The target is a DUF664 domain-containing protein from Amycolatopsis: MPDRWSEDLFDSPFAGGTTWDVAGHTVIGAIEPAMIPVLRQGSEAVVHSAEGRIAEHRSGGPAPWDGSTLRTPMIWRAIHRSVMDELRDPRVDAELTWSIRATHAEFLGQLPASGGVVRLDTAEQVEIWLHALYDHHLLAHEIVGKPLDELPEEPDGDCAMSMWCQHTMSKIGAAADRAKPPRG

The starting binder is a nanobody: QVQLQESGGGLEQPGGSLRLSCATSGVSFIKFFMGWYRQAPGKQRELVATFFRGRGTAYADFVEGRFTISRDNAKNTVYLQMNGLRPEDTAVYYCHALVRFLGQPGLYRYWGQGTQVTVSS

Modelled complex:
């Protein structure tokens, strides 16, 4: 385990540790081994759901989002609440779906097998991680059933994943802000 | 706080070309949407082209393949290459971003100041 990951927590008793730092232009992190299967399983679920929605688009399109939760898979219900109702255009939905699938597929390829170092060498890789972790954050909220603006200040076991995602995104973002772009 | 800095508008003849640029700066944020809207006098603001989640793109039907959105992530800049300009493309073009700030709930919408594109016969 990295020596610094517990010190990089925001004093949250609910977050598993992550450590993120900068080497030149690279954002480098370490993820607690116990979190890897959780992240993998969640992102695999997103990819599977996205593939199903892509197939629906090919078969004449899914029903546009209308605020109903009965016909929309839980993953897409969470994602739609995060990106505004104007995204109900089927063409935008299809492109967003492809983008979400691609993001999680690439994220899965970047996860270490266990207890490993993550290297984010480009701004694109950083964005992939931030978007994937945000989706994991949304999924944790949807499982708990609470709106994003009603997160408890002291998360229980059902909210621990959400808090871990938020703290990890913040650490990655701070490291990315310290990383200098490559010179021309 | 996010700042959007636009450039590249101007006067052009039909069939001509312009390239709009929009650079973002500010604290750490996730870009959900980053792109361009336009507004002609007396009309509502309408989508022209956008990136969403940094990867996917969407174009309005009226673009008809004439405009191309592109991105330089190292410069945090989005471009709109406008070819085959027509008089009906005359409008104020606005850079638009929908972002989430790290560590805060909610999504925030930002607009640039606008840049005039005029296509005259």
């Amino acid at each position: 385990m990295p020596d610094r990951w517990s010190e990089d927590l925001f004093d949250s008793p609910f977050a598993g540790g992550t450590t993120w730092d900068v080497a030149g232009h690279t954002v480098i992190g370490a993820i607690e081994p116990a979190m890897i299967p959780v992240l993998r399983q969640g992102s695999e679920a997103v990819v599977h759901s996205a593939e199903g929605r892509i197939a629906e688009h090919r078969s004449g399109g899914p029903a546009p989002w209308d605020g109903s939760t009965l016909r929309t898979p839980m993953i897409w219900r969470a994602i739609h609440r995060s990106v505004m109702d104007e995204l109900r255009d089927p063409r935008v939905d299809a492109e967003l779906t492809w983008s979400i699938r691609a993001t999680h597929a690439e994220f899965l390829g970047q996860l270490p097998a266990s207890g490993g170092v993550v290297r984010l060498d480009t701004a694109e890789q950083v964005e992939i991680w931030l978007h994937a972790l945000y989706d994991h954050h949304l999924l944790a909220h949807e499982i708990v059933g609470k709106p994003l603006d009603e997160l408890p200040e002291e998360p229980d076991g059902d909210c621990a994943m959400s808090m871990w995602c938020q703290h990890t995104m913040s650490k990655i973002g701070a490291a990315a802000d310290r990383a200098k772009p490559p010179r021309g | 706080q996010v700042q959007l800095q636009e450039s590249g508008g101007g006067l052009e003849q039909p069939g001509g070309s312009l390239r709009l640029s929009c650079a973002t700066s500010g604290v750490s944020f996730i870009k959900f949407f980053m792109g361009w809207y336009r507004q002609a006098p007396g009309k509502q603001r309408e989508l022209v082209a956008t990136f969403f989640r940094g990867r996917g793109t969407a174009y309005a039907d009226f673009v008809e393949g004439r405009f191309t959105i592109s991105r330089d992530n190292a410069k945090n800049t989005v471009y709109l290459q406008m070819n085959g300009l027509r008089p009906e493309d005359t409008a104020v073009y606005y850079c638009h971003a929908l972002v989430r700030f790290l560590g805060q709930p909610g999504l925030y919408r930002y607009w640039g100041q606008g840049t005039q594109v005029t296509v005259s016969s």

Residues are numbered sequentially along each chain, not by an antibody scheme. Nothing here rests on binding measurements; every structure and effect is predicted.

The site is mostly helical. At the start, the binder's CDR1 lies against target V83, L130, H131 and Y134, its CDR2 against target E95, L96 and H131, and its CDR3 against target S82, E86, Y134 and M169. Edits are all in the binder, and each mutant is made from and compared with the working design, the best one so far.

## Mutant 1

Suppose someone swaps in L107->T. Is that an upgrade for binding?

No, the prediction is more of a wash. This CDR3 leucine rests against target S82, and threonine does the same without its hydroxyl finding a hydrogen bond. The contact apparently does not need leucine's bulk. The working design is unchanged.

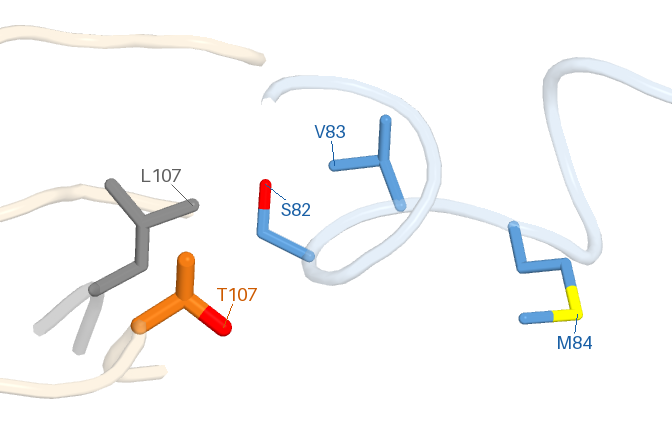
L107->T beside target S82, V83 and M84, with the old side chain gray, the new one orange and the target's residues blue. Each close-up shows one of several predicted models, with close polar atoms joined by dashes; some don't hold up in repeat predictions, and the text doesn't count them.

## Mutant 2

If the binder carries I30->V/R100->M, how does it fare against the working design?

It is predicted to be on par, and is not adopted. In CDR1, valine keeps isoleucine's contacts with target L130 and H131. In CDR3, methionine touches target Y134, as arginine does, and adds M169. The binder shifts, however, losing framework contacts with target E124 and E127, so gains and losses may cancel.

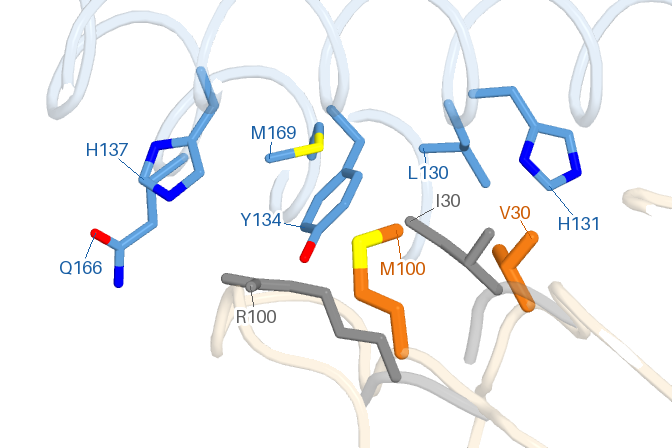
I30->V/R100->M with target L130, H131, Y134 and M169.

## Mutant 3

Is there any binding penalty from L107->E?

None; the prediction is a bonus. Where leucine only leans on target S82, glutamate hydrogen-bonds to it and also lies against target Y134. A polar tip with more reach than threonine's seems to suit this spot, though contacts also change in the other loops. This becomes the working design.

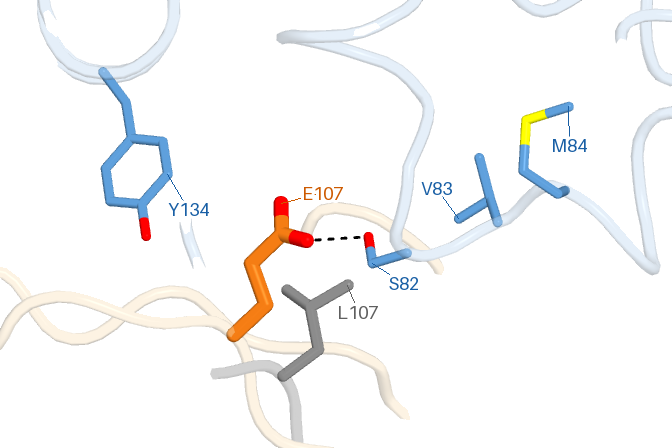
L107->E with target S82 and Y134.

## Mutant 4

G56->R/R100->E/G106->E/E107->N: keep or toss, binding-wise?

Toss; predicted binding worsens. In CDR2, R56 turns a faint contact with target E95 into a salt bridge. In CDR3, though, reversing the charge at 100 trades a salt bridge with target D135 for a hydrogen bond to Y134. Position 106 loses its backbone hydrogen bond to that tyrosine, and the shorter N107 keeps only target S82. The binder shifts, and the CDR3 losses plausibly outweigh the gain.

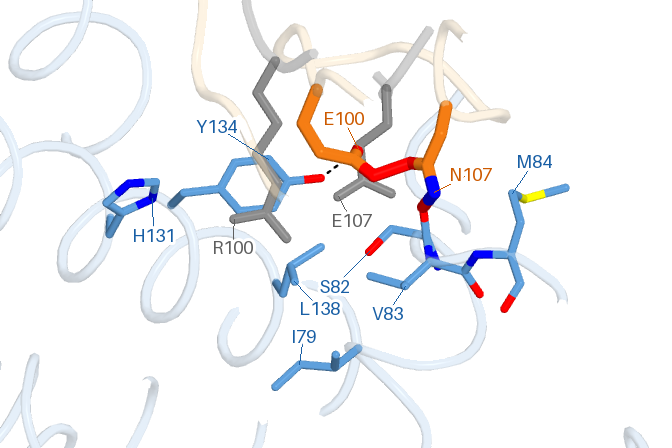
R100->E/E107->N with target S82, H131 and Y134.

## Mutant 5

How would you characterise the effect of L102->S on binding?

Unfavourable: binding is expected to suffer. This CDR3 leucine sits against target L130 and M169, both hydrophobic. Small, polar serine touches only target S170, and leaving that greasy patch uncovered is the likely cost. Leucine stays.

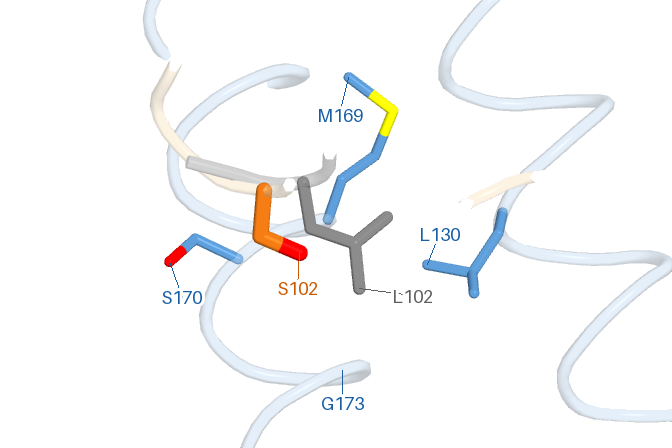
L102->S with target L130, M169 and S170.

## Mutant 6

Suppose F32->H/T57->V goes in. Is that an upgrade?

No, a large predicted downgrade, with no reliable placement of the binder on the target. In the working design, F32 of CDR1 meets target V83 and L96, while T57 of CDR2 only grazes target E95. Polar histidine may suit those hydrophobic neighbours poorly, but there are no new contacts to inspect and either edit could be responsible.

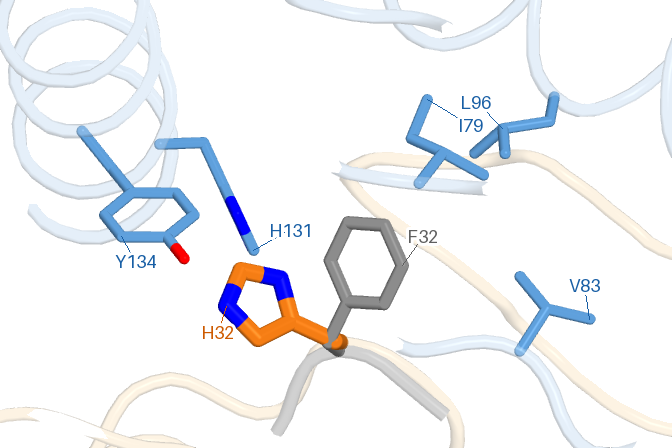
F32->H with target V83, L96 and Y134.

## Mutant 7

With E107->P, how does the binder compare with the working design?

It is predicted to be far worse, and no dependable bound arrangement emerges. Proline cannot make glutamate's hydrogen bond to target S82. Yet leucine and threonine lack that bond too and still dock, so the likelier trouble is proline's rigid backbone distorting CDR3.

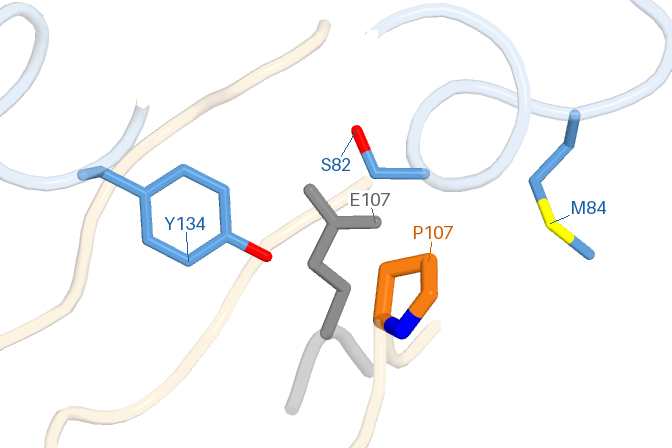
E107->P with target S82, M84 and Y134.

## Mutant 8

Does K31->V/G103->D carry a binding penalty?

No, it brings a predicted bonus, and both edits join the working design. In CDR1, K31 hardly meets target H131, whereas V31 hydrogen-bonds to it through the backbone. In CDR3, D103 brushes target Q166, like the glycine before it, and also S170, while nearby P105 settles against target Q166. Neither new side chain makes a firm contact, so the benefit may come from how the loops sit.

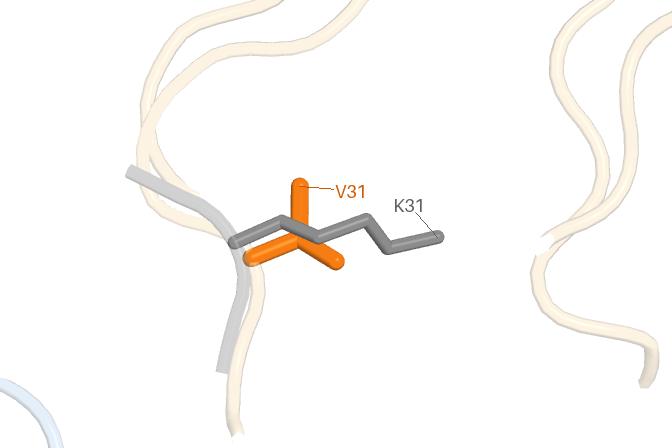
K31->V, with no target residue close enough to be drawn.

## Mutant 9

Keep or toss F33->N/R109->Y?

Toss; predicted binding falls sharply. F33 in CDR1 covers target V83 and E86, but asparagine merely skims L87. In CDR3, tyrosine retains arginine's hydrogen bond to the backbone of target S82 and adds contact with M84, yet has no charge to pair with E86. Both edits withdraw from the same acidic residue, and their shares cannot be separated.

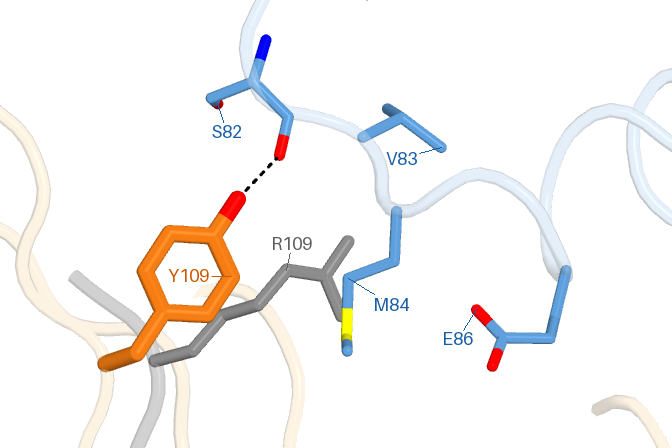
R109->Y with target S82, M84 and E86.

## Mutant 10

What is the effect of F52->L/R100->L/D103->T/R109->K on binding?

Unfavourable: the mutant is predicted to bind less well. In CDR2, L52 holds target E95 and L96 but drops V92 and a backbone hydrogen bond to S99. In CDR3, L100 gains target M169 while giving up the D135 salt bridge, and T103 makes no lasting contact. K109 preserves arginine's bonds to target S82 and E86. Several small losses may add up.

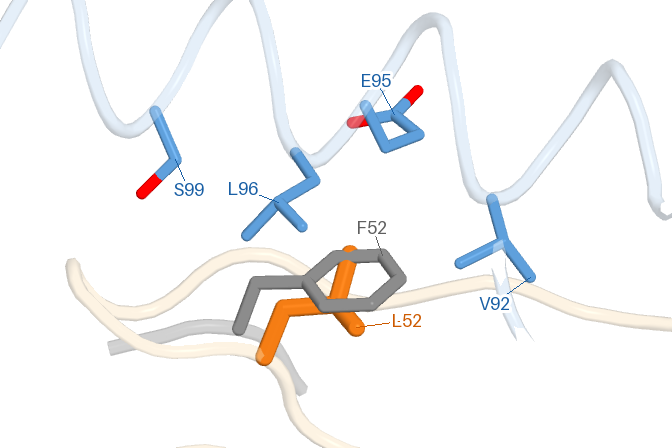
F52->L with target V92, E95, L96 and S99.

## Mutant 11

Suppose someone introduces V27->P/F33->I. Does binding get an upgrade?

No, a predicted downgrade. Both edits lie in CDR1. Proline loses valine's contact with target D177, while isoleucine touches target V83 and E86 just as phenylalanine does. Farther off, binder L102 leaves target M169. A stiffened loop or a smaller side chain at 33 might be the cause; the contacts do not settle it.

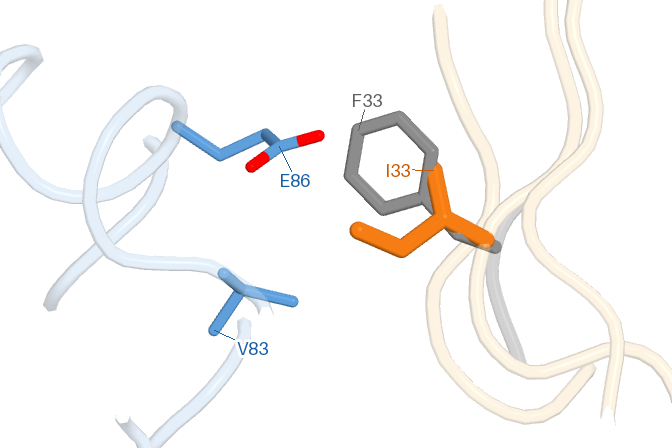
F33->I with target V83 and E86.

## Mutant 12

How does a binder with G26->L/R55->M/F101->Y/P105->Y fare against the working design?

Far worse, by prediction. Position 26 in CDR1 stays off the target. In CDR2, uncharged methionine forfeits arginine's salt bridge with target E106 and its contact with A102. In CDR3, Y101 loses a slight touch on target Y134, and Y105 exchanges target H137 for L151 while keeping Q166. The lost charge pair is one suspect, and a CDR3 reshaped without its proline is another.

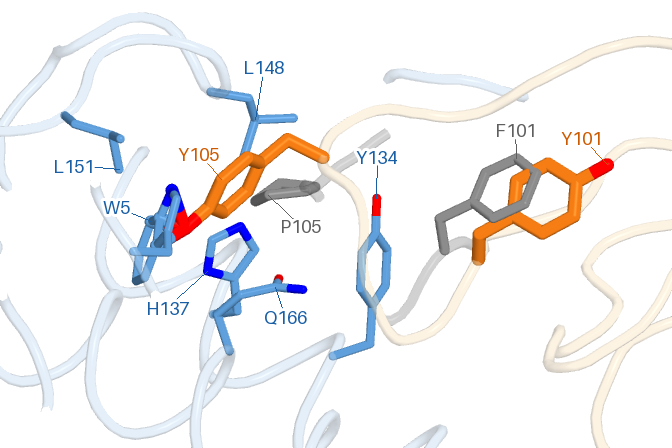
P105->Y/F101->Y with target Y134, H137, L151 and Q166.

## Mutant 13

Any binding penalty from I30->G?

Yes, a heavy predicted penalty. Isoleucine lies against target L130 and H131, and glycine has no side chain to offer them. Binder F29 picks up target L130, but backbone hydrogen bonds to target H131 and S99 disappear. Since valine keeps both contacts in mutant 2, a branched hydrophobic side chain here probably anchors CDR1.

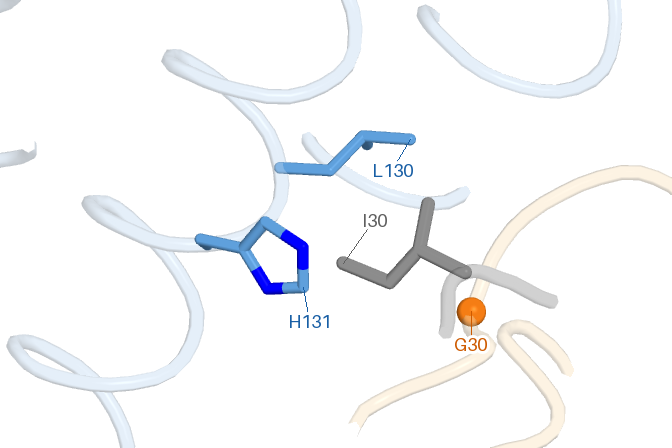
I30->G with target L130 and H131.

## Mutant 14

L98->W/F101->Y: keep or toss?

Toss; binding is expected to worsen greatly. Both edits are in CDR3. Tryptophan extends leucine's contact with target S82 to V83, but binder F32 loses target V83 and L96, and the salt bridge from binder R100 to target D135 breaks. The large ring may crowd its neighbours. Y101 again loses its light touch on target Y134 and, being present in mutant 12 as well, cannot be cleared.

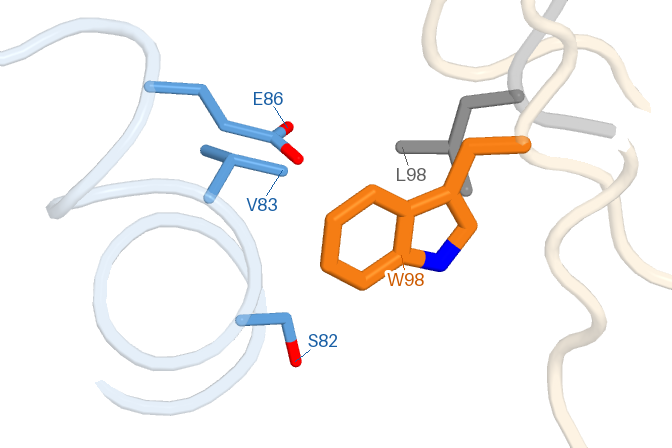
L98->W with target S82, V83 and E86.

## Mutant 15

How would you describe the effect of V31->I/R53->F/G56->A/L102->M on binding?

Strongly unfavourable, as predicted for the four edits together. I31 keeps the backbone bond to target H131, M102 keeps target L130 and M169, and A56 firms up a faint contact with target E95. The main change is in CDR2, where R53 touches target I100 and T103, hydrogen-bonds to the H131 backbone and pairs with D135. Phenylalanine only rests on target H131. Losing that network with little in return may explain the drop.

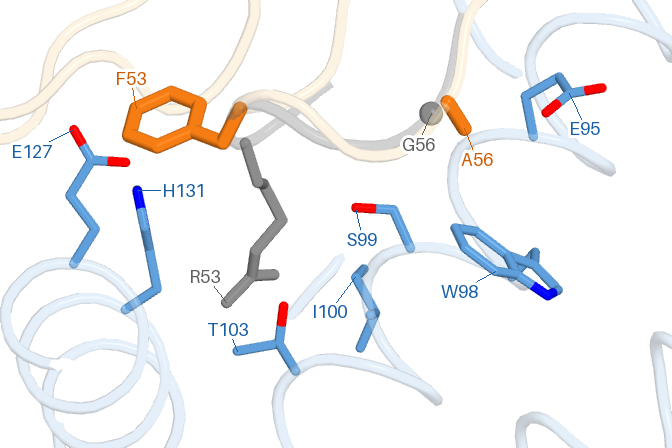
R53->F/G56->A with target E95, I100, T103 and H131.

## Mutant 16

Suppose the binder takes F32->L/F52->V/R55->K/R100->F. Is that an upgrade?

Yes, a predicted upgrade, and all four edits enter the working design. F100 gives up the salt bridge to target D135 but spreads from Y134 across H137, Q166 and M169. The binder shifts: L32 moves from target V83 and L96 to Y134, V52 keeps only target E95 and L96, and K55 pairs with target E124 instead of E106. The ring at 100 covers more of the site than methionine or leucine does, a plausible but unisolated source of the gain.

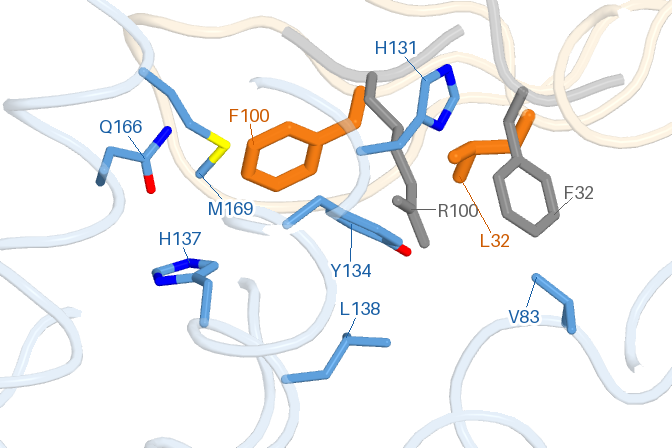
R100->F/F32->L with target Y134, H137, Q166 and M169.

## Mutant 17

If the binder carries R53->G/G54->L, how does it fare against the working design?

It is predicted to do better, and both CDR2 edits are kept. Glycine surrenders arginine's broad contacts and its salt bridge to target D135. However, position 54, which previously just grazed target E127, now sets a leucine against E127, I128 and H131 and forms a backbone hydrogen bond to S99. Binder K55 also bonds to target S99. Glycine may give the loop freedom to seat leucine, so R53 appears replaceable when a neighbour takes over, a compensation missing from mutant 15.

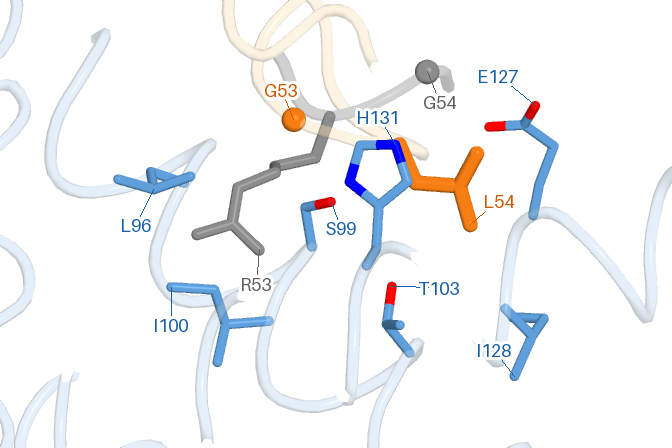
R53->G/G54->L with target S99, E127, I128 and H131.

## What the target wants

Mutant 17 is the best design overall, predicted to bind far better than the start and with a confidently modelled interface: QVQLQESGGGLEQPGGSLRLSCATSGVSFIVLFMGWYRQAPGKQRELVATFVGLKGTAYADFVEGRFTISRDNAKNTVYLQMNGLRPEDTAVYYCHALVFFLDQPGEYRYWGQGTQVTVSS

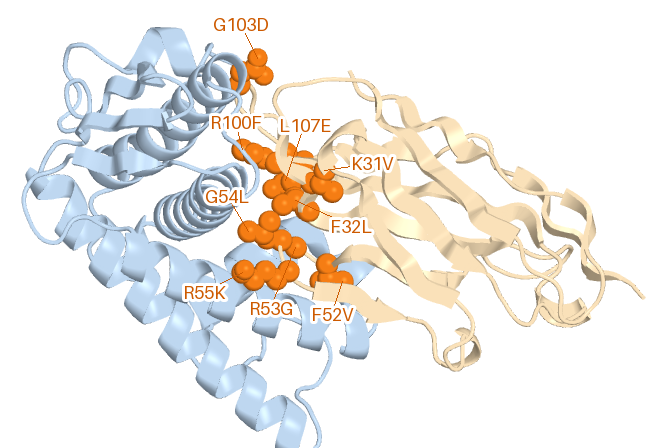
The whole final complex, with the target pale blue, the binder pale orange and side chains that differ from the start as orange spheres.

The predictions favour hydrophobic cover around target L130, H131, Y134 and M169. Single edits support a branched side chain at binder position 30 and leucine over serine at 102. Combined edits suggest an aromatic ring at 100, leucine at 32, and leucine at 54 beside glycine at 53. Binder F33 and L98 cover target V83, while V52 meets target V92 and L96.

Around this core, the predictions favour glutamate at binder position 107, next to target S82 and Y134. The best design also pairs positive side chains at 55 and 109 with target E106 and E86, and framework D61 with target R91. A salt bridge to target D135 appears dispensable when packing replaces it.

The clearest edits to avoid are glycine at binder position 30, serine at 102 and proline at 107. Polar residues at 32 or 33, tryptophan at 98, tyrosine at 101 and loss of charge at 55 or 109 also look unfavourable in the predictions, though each is seen only alongside other edits.